# Designing a minibinder for a Chitinophaga helix-turn-helix protein

The target is a helix-turn-helix protein from Chitinophaga sp. YR573.

Target sequence: MFVFMLQQDEQKIIKQFGRRIRTLRKERGWSISDLSHEGELDAGYLGKVERGKVNPGLIYITALARAFEMEIWDLLKY

Starting binder: SEEERRRELEEFLEEKRRQLKEAEERLEEIEAASGSMSEEERERKYRQLDAEFAKVARAYAEALAELNAS

Backbone model:
Amino acid sequence: MFVFMLQQDEQKIIKQFGRRIRTLRKERGWSISDLSHEGELDAGYLGKVERGKVNPGLIYITALARAFEMEIWDLLKY
Amino acid sequence: SEEERRRELEEFLEEKRRQLKEAEERLEEIEAASGSMSEEERERKYRQLDAEFAKVARAYAEALAELNAS
Repeated sequence: MFVFMLQQDEQKIIKQFGRRIRTLRKERGWSISDLSHEGELDAGYLGKVERGKVNPGLIYITALARAFEMEIWDLLKY
Repeated sequence: SEEERRRELEEFLEEKRRQLKEAEERLEEIEAASGSMSEEERERKYRQLDAEFAKVARAYAEALAELNAS
């Protein structure tokens, strides 16, 4: 029960992050392939990130921030 | 008070931004030193840094959501 509740909160954050990244990408008129190229990122993994299926780590989030020309904390503005 | 709570959240967010910047800087240091360390040591440093980052990033996002919900 206790662990289950923590997992639900984490999933909400992961999904919110994915939606944030998708929004930023679409604002620039970019396809998944465009963002993948811009950040030198794996396109399959990026799709999973946007759908909230994975929780990306520091290396990946840093690359996203650089691709969008934003600070890391700007990506965390849900 | 509401004013005191908001001030506390803003101070917390500022500290978390500093910690996120430090994590980014530490990542750059590991990348810059990669030629002078084994791949195993580099991966170990990445995993430790990534775990620390994840905690800070979660705390930042939760506090920001609380501030914006006010």

Every structure and binding outcome here is a computed prediction, not a measurement.

## Around target Leu58 and its flanks

True or false: changing binder glutamate 31 to aspartate, phenylalanine 53 to isoleucine, arginine 58 to tryptophan and leucine 64 to glutamate favors predicted binding? The original residues respectively graze target Arg66, nestle against Leu58, Ile61 and Ile72, pair with Glu10, and touch Lys77.

False; predicted binding falls sharply, with no reliable placement of the binder. Lost hydrophobic and charge contacts may both contribute.

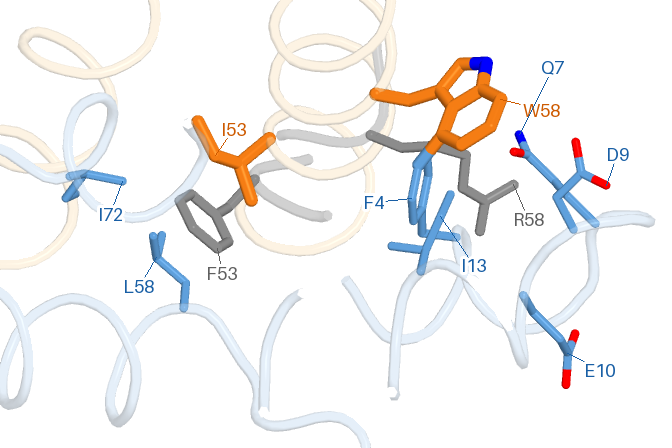
Arginine 58 to tryptophan and phenylalanine 53 to isoleucine near target Glu10 and Leu58, with old side chains gray, new ones orange and target residues blue. Each close-up shows one of several predicted models, with close polar atoms joined by dashes; the discussion ignores those that don't recur across predictions.

Does changing binder aspartate 50 to histidine make it stickier in the model? Asp50 sits against target Gly57 and hydrogen-bonds to the Leu58 backbone.

No, it is predicted to be far less sticky, and its position becomes uncertain. A ring probably cannot reproduce that hydrogen bond's geometry.

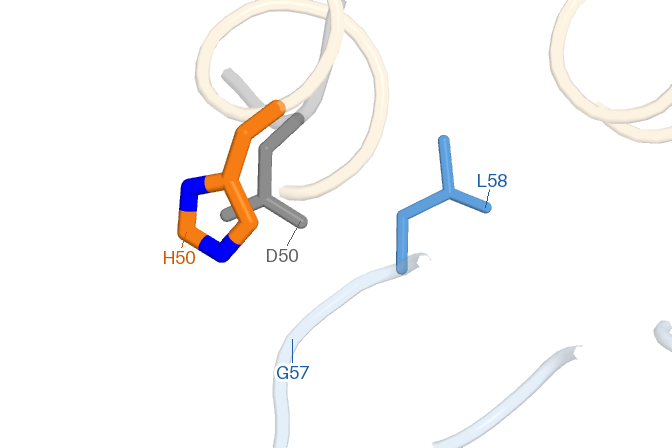
Aspartate 50 to histidine beside target Gly57 and Leu58.

With budget only for predicted gains, does changing binder alanine 23 to proline, leucine 27 to arginine and leucine 49 to histidine qualify? All three touch target Leu58, Ala23 only faintly, and Leu27 also meets target Ile59 and Thr62.

It doesn't; expected binding plunges, and no dependable complex emerges. Proline may disrupt the helix, while polar replacements likely suit this greasy patch poorly.

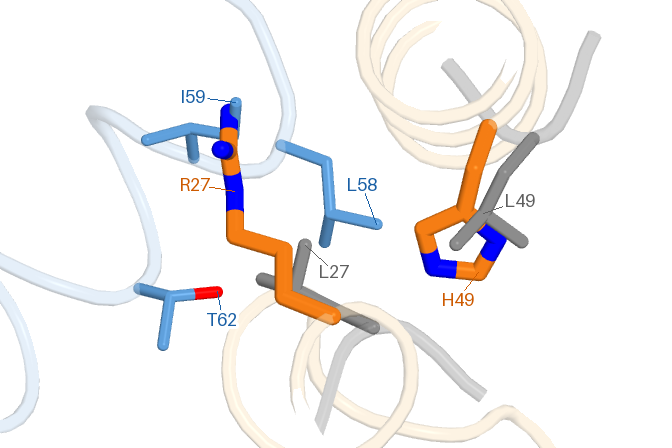
Leucine 27 to arginine and leucine 49 to histidine, overlaid on the earlier pose, near target Leu58, Ile59 and Thr62.

Weaker or stronger in prediction: the binder after changing glutamate 31 to glutamine, aspartate 50 to glutamine, glutamate 62 to aspartate and alanine 63 to glycine? Glu31 brushes target Arg66, Asp50 bonds to the target backbone, Glu62 meets target Ile13, and Ala63 has no lasting partner.

Stronger, the model says, and this becomes the baseline. Gln50 keeps the target Gly57 contact and Leu58 hydrogen bond, so that bond needs no negative charge. Asp62 only grazes target Ile13, while Gln31 and Gly63 lack steady partners. These contacts don't explain the gain.

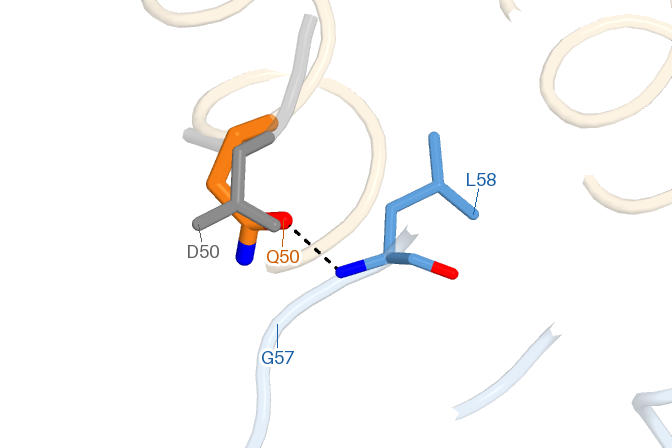
Aspartate 50 to glutamine beside target Gly57 and Leu58.

After changing binder lysine 21 to arginine, leucine 27 to isoleucine, leucine 49 to isoleucine and leucine 64 to methionine, would you expect stronger or weaker binding? Lys21 pairs with target Glu71 and lies against Trp73. Leu27 and Leu49 meet target Leu58, and Leu64 meets target Lys77.

Much weaker in prediction, with no settled binding position. The mutations look conservative, but isoleucine branches nearer the backbone than leucine and may spoil the fit.

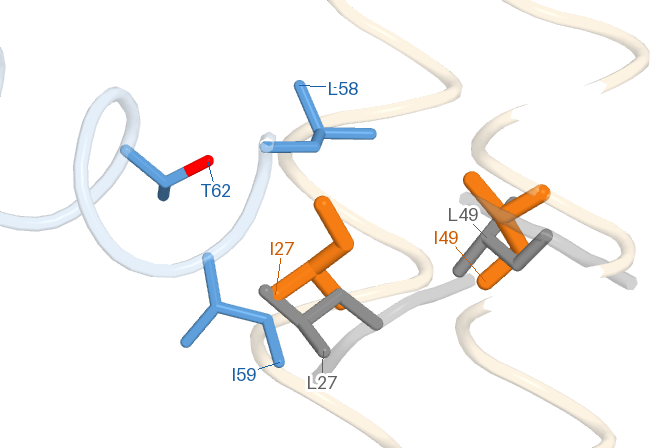
Leucine 27 to isoleucine and leucine 49 to isoleucine near target Leu58, Ile59 and Thr62.

## Around target Trp73 and Ile13

Is predicted binding preserved after changing binder arginine 17 to proline, glutamate 24 to serine and arginine 58 to glutamine? Arg17 touches target Trp73, Glu24 meets target Thr62 and Ile72 near the like-charged Glu71, and Arg58 now rests on target Ile13.

No, it is greatly reduced, and the modelled complex is unreliable. A proline inside the helix could outweigh any relief of charge repulsion.

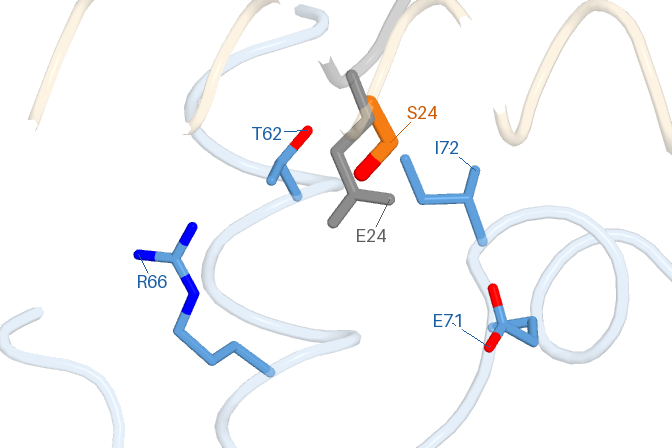
Glutamate 24 to serine near target Thr62, Glu71 and Ile72.

True or false: changing only binder arginine 58 to histidine, at its contact with target Ile13, favors predicted binding?

False; the model disfavors it. His58 still touches target Ile13, so the contacts leave the loss unexplained, though arginine's reach or charge may matter.

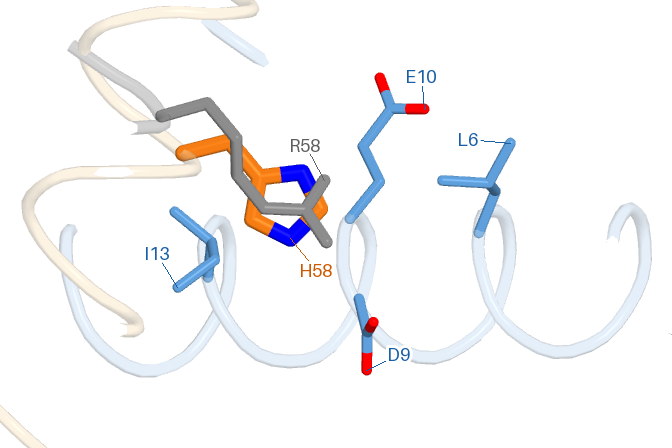
Arginine 58 to histidine near target Asp9, Glu10 and Ile13.

Does changing lysine 21 to arginine, glutamine 31 to glutamate, glutamine 50 to serine and aspartate 62 to glutamate make the modelled binder stickier? Lys21 forms a salt bridge with target Glu71, Gln50 bonds to the target backbone, Gln31 is unpartnered, and Asp62 skims target Ile13.

No, far less sticky in prediction. Glu62 regains fuller contact with target Ile13, and Glu31 stays free. Arg21 keeps target Trp73 but loses the salt bridge, and the short Ser50 loses the hydrogen bond. Those losses are plausible causes.

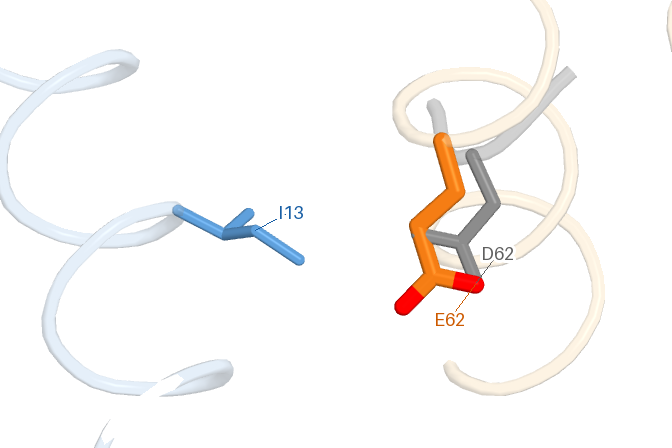
Aspartate 62 to glutamate beside target Ile13.

If only predicted improvements are affordable, does changing binder arginine 17 to proline, glutamate 28 to glutamine, phenylalanine 53 to alanine and tyrosine 60 to phenylalanine qualify? Arg17 and Tyr60 touch target Trp73, Glu28 pairs with target Arg66, and Phe53 spans target Leu58, Ile61 and Ile72.

It doesn't; computed binding drops steeply, leaving no trustworthy arrangement. A distorted helix, a lost charge pair and a hydrophobic cavity are all possible.

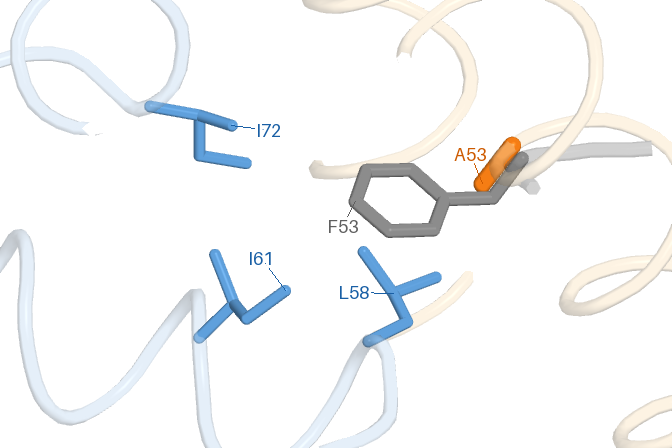
Phenylalanine 53 to alanine, overlaid on the earlier pose, near target Leu58, Ile61 and Ile72.

## The target's chain ends and central face

Weaker or stronger in the model: the binder after changing glutamate 8 to leucine? Glu8 has no consistent target contact.

Neither; predicted binding is about level, and the baseline stays. Leu8 reaches target Phe2, but touching this loop residue apparently adds little.

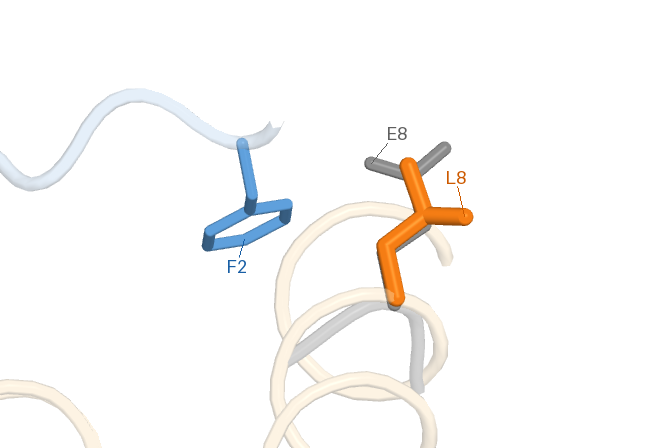
Glutamate 8 to leucine near target Phe2, with the old binder overlaid on the new pose.

If you changed binder leucine 20 to tyrosine, lysine 21 to tyrosine, glutamate 24 to alanine and phenylalanine 53 to leucine, would you predict stronger or weaker binding? The first two lie against target Trp73, the others against target Ile72, and Lys21 also pairs with target Glu71.

Far weaker, by prediction, and the binder's placement is unresolved. Two new rings may crowd target Trp73, and tyrosine cannot replace the salt bridge.

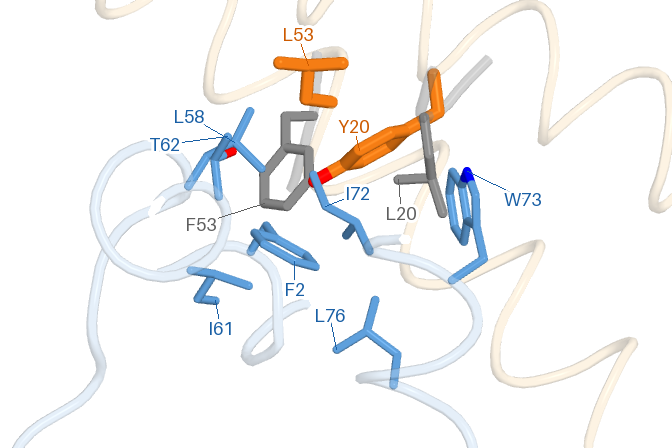
Leucine 20 to tyrosine and phenylalanine 53 to leucine near target Leu58, Ile72 and Trp73.

Is modelled binding preserved after changing binder glutamate 2 to leucine, alanine 23 to isoleucine and leucine 64 to glutamine? Glu2 has no steady partner, Ala23 just reaches target Leu58, and Leu64 lies along target Lys77.

Preserved and improved in prediction, so all three mutations enter the baseline. Leu2 stays free, Gln64 keeps target Lys77, and Ile23 now presses against target Leu58. That fuller hydrophobic contact may help, but this step doesn't isolate it.

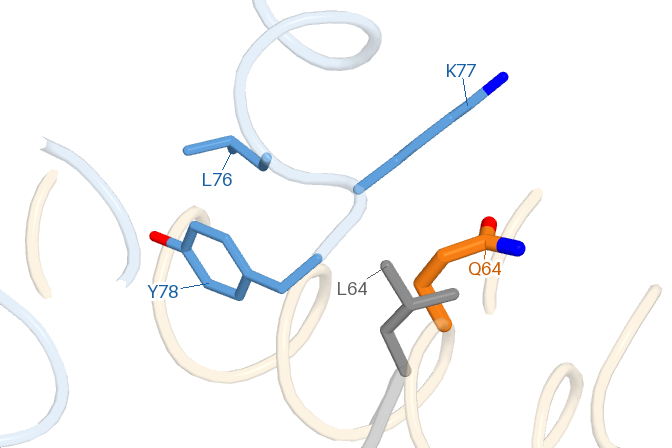
Leucine 64 to glutamine near target Leu76, Lys77 and Tyr78.

True or false: changing binder alanine 61 to isoleucine favors predicted binding? Ala61 touches target Tyr78.

True, and the mutation joins the baseline. Ile61 reaches target Ile13 and Leu76 as well as Tyr78, probably filling hydrophobic space that alanine leaves empty. Elsewhere, binder Leu27 regains contact with target Thr62.

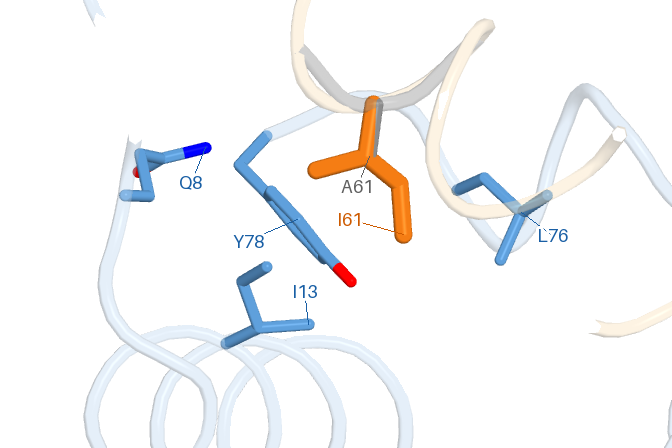
Alanine 61 to isoleucine among target Ile13, Leu76 and Tyr78, with the old binder overlaid on the new pose.

Does changing glutamate 8 to isoleucine, lysine 21 to methionine, arginine 58 to serine and aspartate 62 to threonine make the modelled binder stickier? Glu8 now skims target Phe2, Lys21 pairs with target Glu71, Arg58 touches target Ile13 and hydrogen-bonds to the Gln8 backbone, and Asp62 brushes target Leu6 and Gln8.

No, it is predicted to be much less sticky. Met21 keeps target Trp73 without the salt bridge, Ile8 and Ser58 lack steady contacts, and Thr62 grazes target Ile13. The binder shifts, perhaps for want of polar anchors: its Tyr60 gains target Lys77, but its Leu27 loses target Ile59 and its Phe53 loses target Ile72.

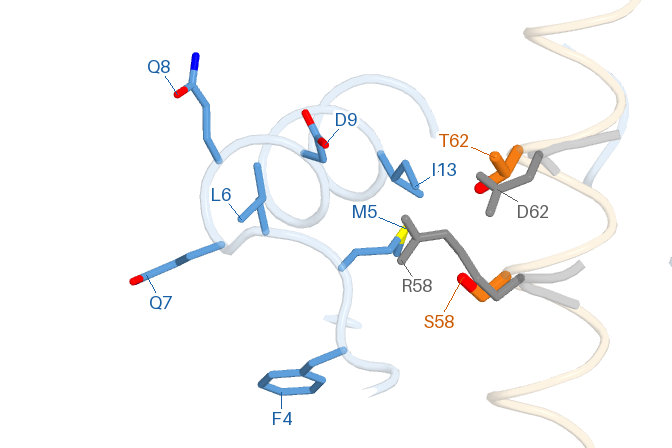
Arginine 58 to serine and aspartate 62 to threonine near target Leu6, Gln8 and Ile13.

## The patch at target Leu58, Ile61 and Ile72

On a budget reserved for predicted gains, does changing binder leucine 20 to methionine, leucine 49 to isoleucine, glutamine 50 to methionine and glutamate 66 to serine qualify? The originals respectively meet target Trp73, Leu58, the Leu58 backbone and Met5.

It doesn't; expected binding falls a long way, with no convincing docked position. Methionine's inability to replace glutamine's hydrogen bond is one possible cause.

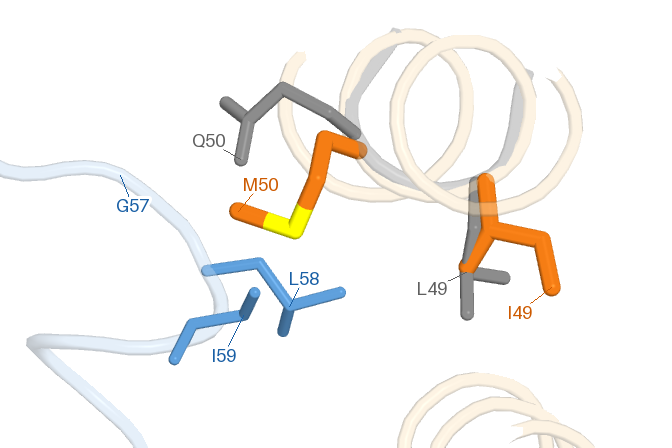
Glutamine 50 to methionine and leucine 49 to isoleucine, overlaid on the earlier pose, near target Gly57, Leu58 and Ile59.

Weaker or stronger in prediction: the binder after changing phenylalanine 53 to asparagine? The ring lies against target Leu58, Ile61 and Ile72.

Much weaker in the model, which cannot place the binder reliably. A small polar amide probably cannot cover this hydrophobic cluster.

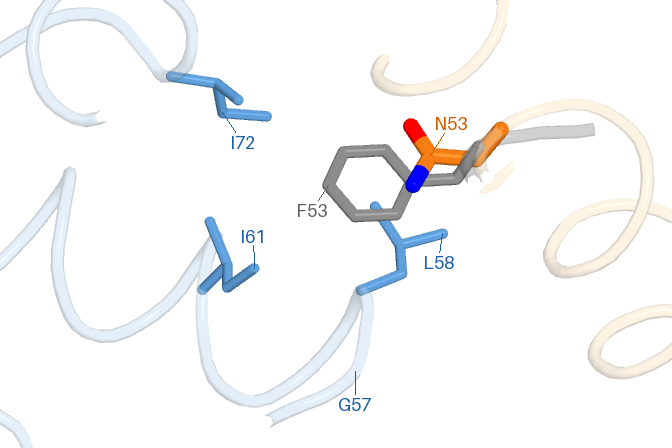
Phenylalanine 53 to asparagine, overlaid on the earlier pose, near target Leu58, Ile61 and Ile72.

After changing binder leucine 9 to isoleucine, leucine 20 to isoleucine, isoleucine 23 to leucine and leucine 49 to phenylalanine, would you expect stronger or weaker binding? Leu9 touches target Phe2, Leu20 meets target Trp73, and the other two meet target Leu58.

Far weaker, as computed, with the complex left uncertain. Every replacement is hydrophobic, which suggests that shape matters too.

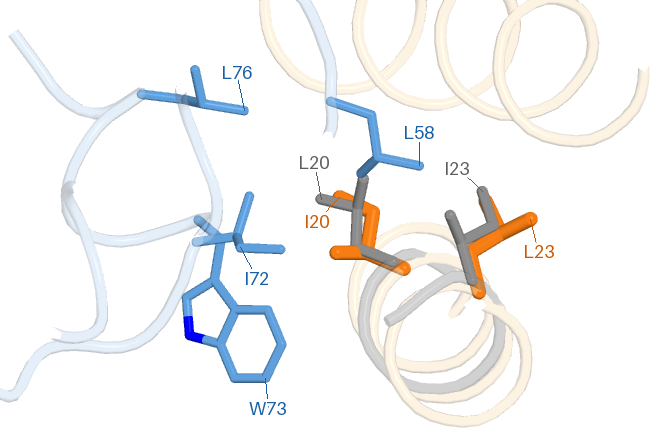
Leucine 20 to isoleucine and isoleucine 23 to leucine, overlaid on the earlier pose, near target Leu58 and Trp73.

Is predicted binding preserved after changing binder phenylalanine 53 to tyrosine, where it meets target Leu58, Ile61 and Ile72?

Yes, essentially preserved in the model, and the baseline keeps phenylalanine. Tyr53 loses target Ile72 but retains Leu58 and Ile61, so the shared ring likely does most of the work.

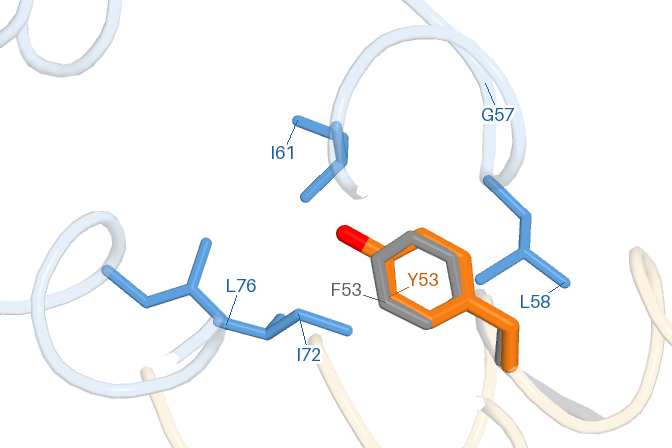
Phenylalanine 53 to tyrosine near target Leu58, Ile61 and Ile72.

## The whole interface

The best design is predicted to bind far better than the start, with a confidently modelled interface. It carries the new residues Leu2, Ile23, Gln31, Gln50, Ile61, Asp62, Gly63 and Gln64.

Final binder: SLEERRRELEEFLEEKRRQLKEIEERLEEIQAASGSMSEEERERKYRQLQAEFAKVARAYIDGQAELNAS

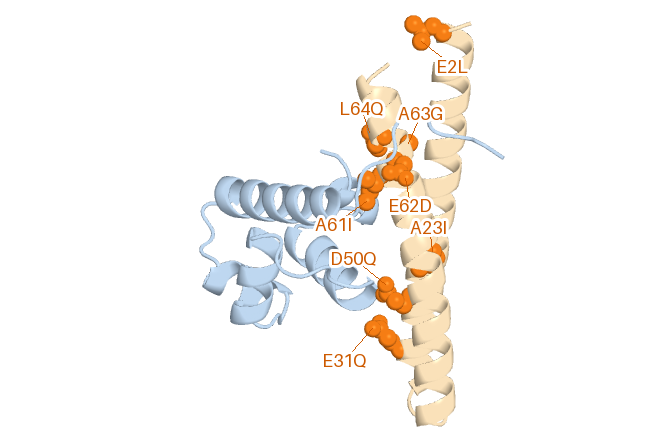
The final complex, with the target pale blue, the binder pale orange and side chains that differ from the start as orange spheres.

The predictions favor a closely fitted hydrophobic face with a few polar anchors. Single mutations give the clearest guidance: phenylalanine or tyrosine at binder position 53 against target Leu58 and Ile61, isoleucine over alanine at binder 61 between target Ile13, Leu76 and Tyr78, and arginine over histidine at binder 58. At binder 50, they favor a side chain that hydrogen-bonds to the target Leu58 backbone, as aspartate and glutamine do.

Less certainly, grouped mutations favor binder Ile23, Leu27 and Leu49 around target Leu58, binder Leu20 against target Trp73, and salt bridges from binder Lys21 and Glu28 to target Glu71 and Arg66, respectively. In the binder, the predictions argue against histidine at 50, a small polar residue at 53, prolines within the helix, and treating the interface leucines as interchangeable with other hydrophobic residues.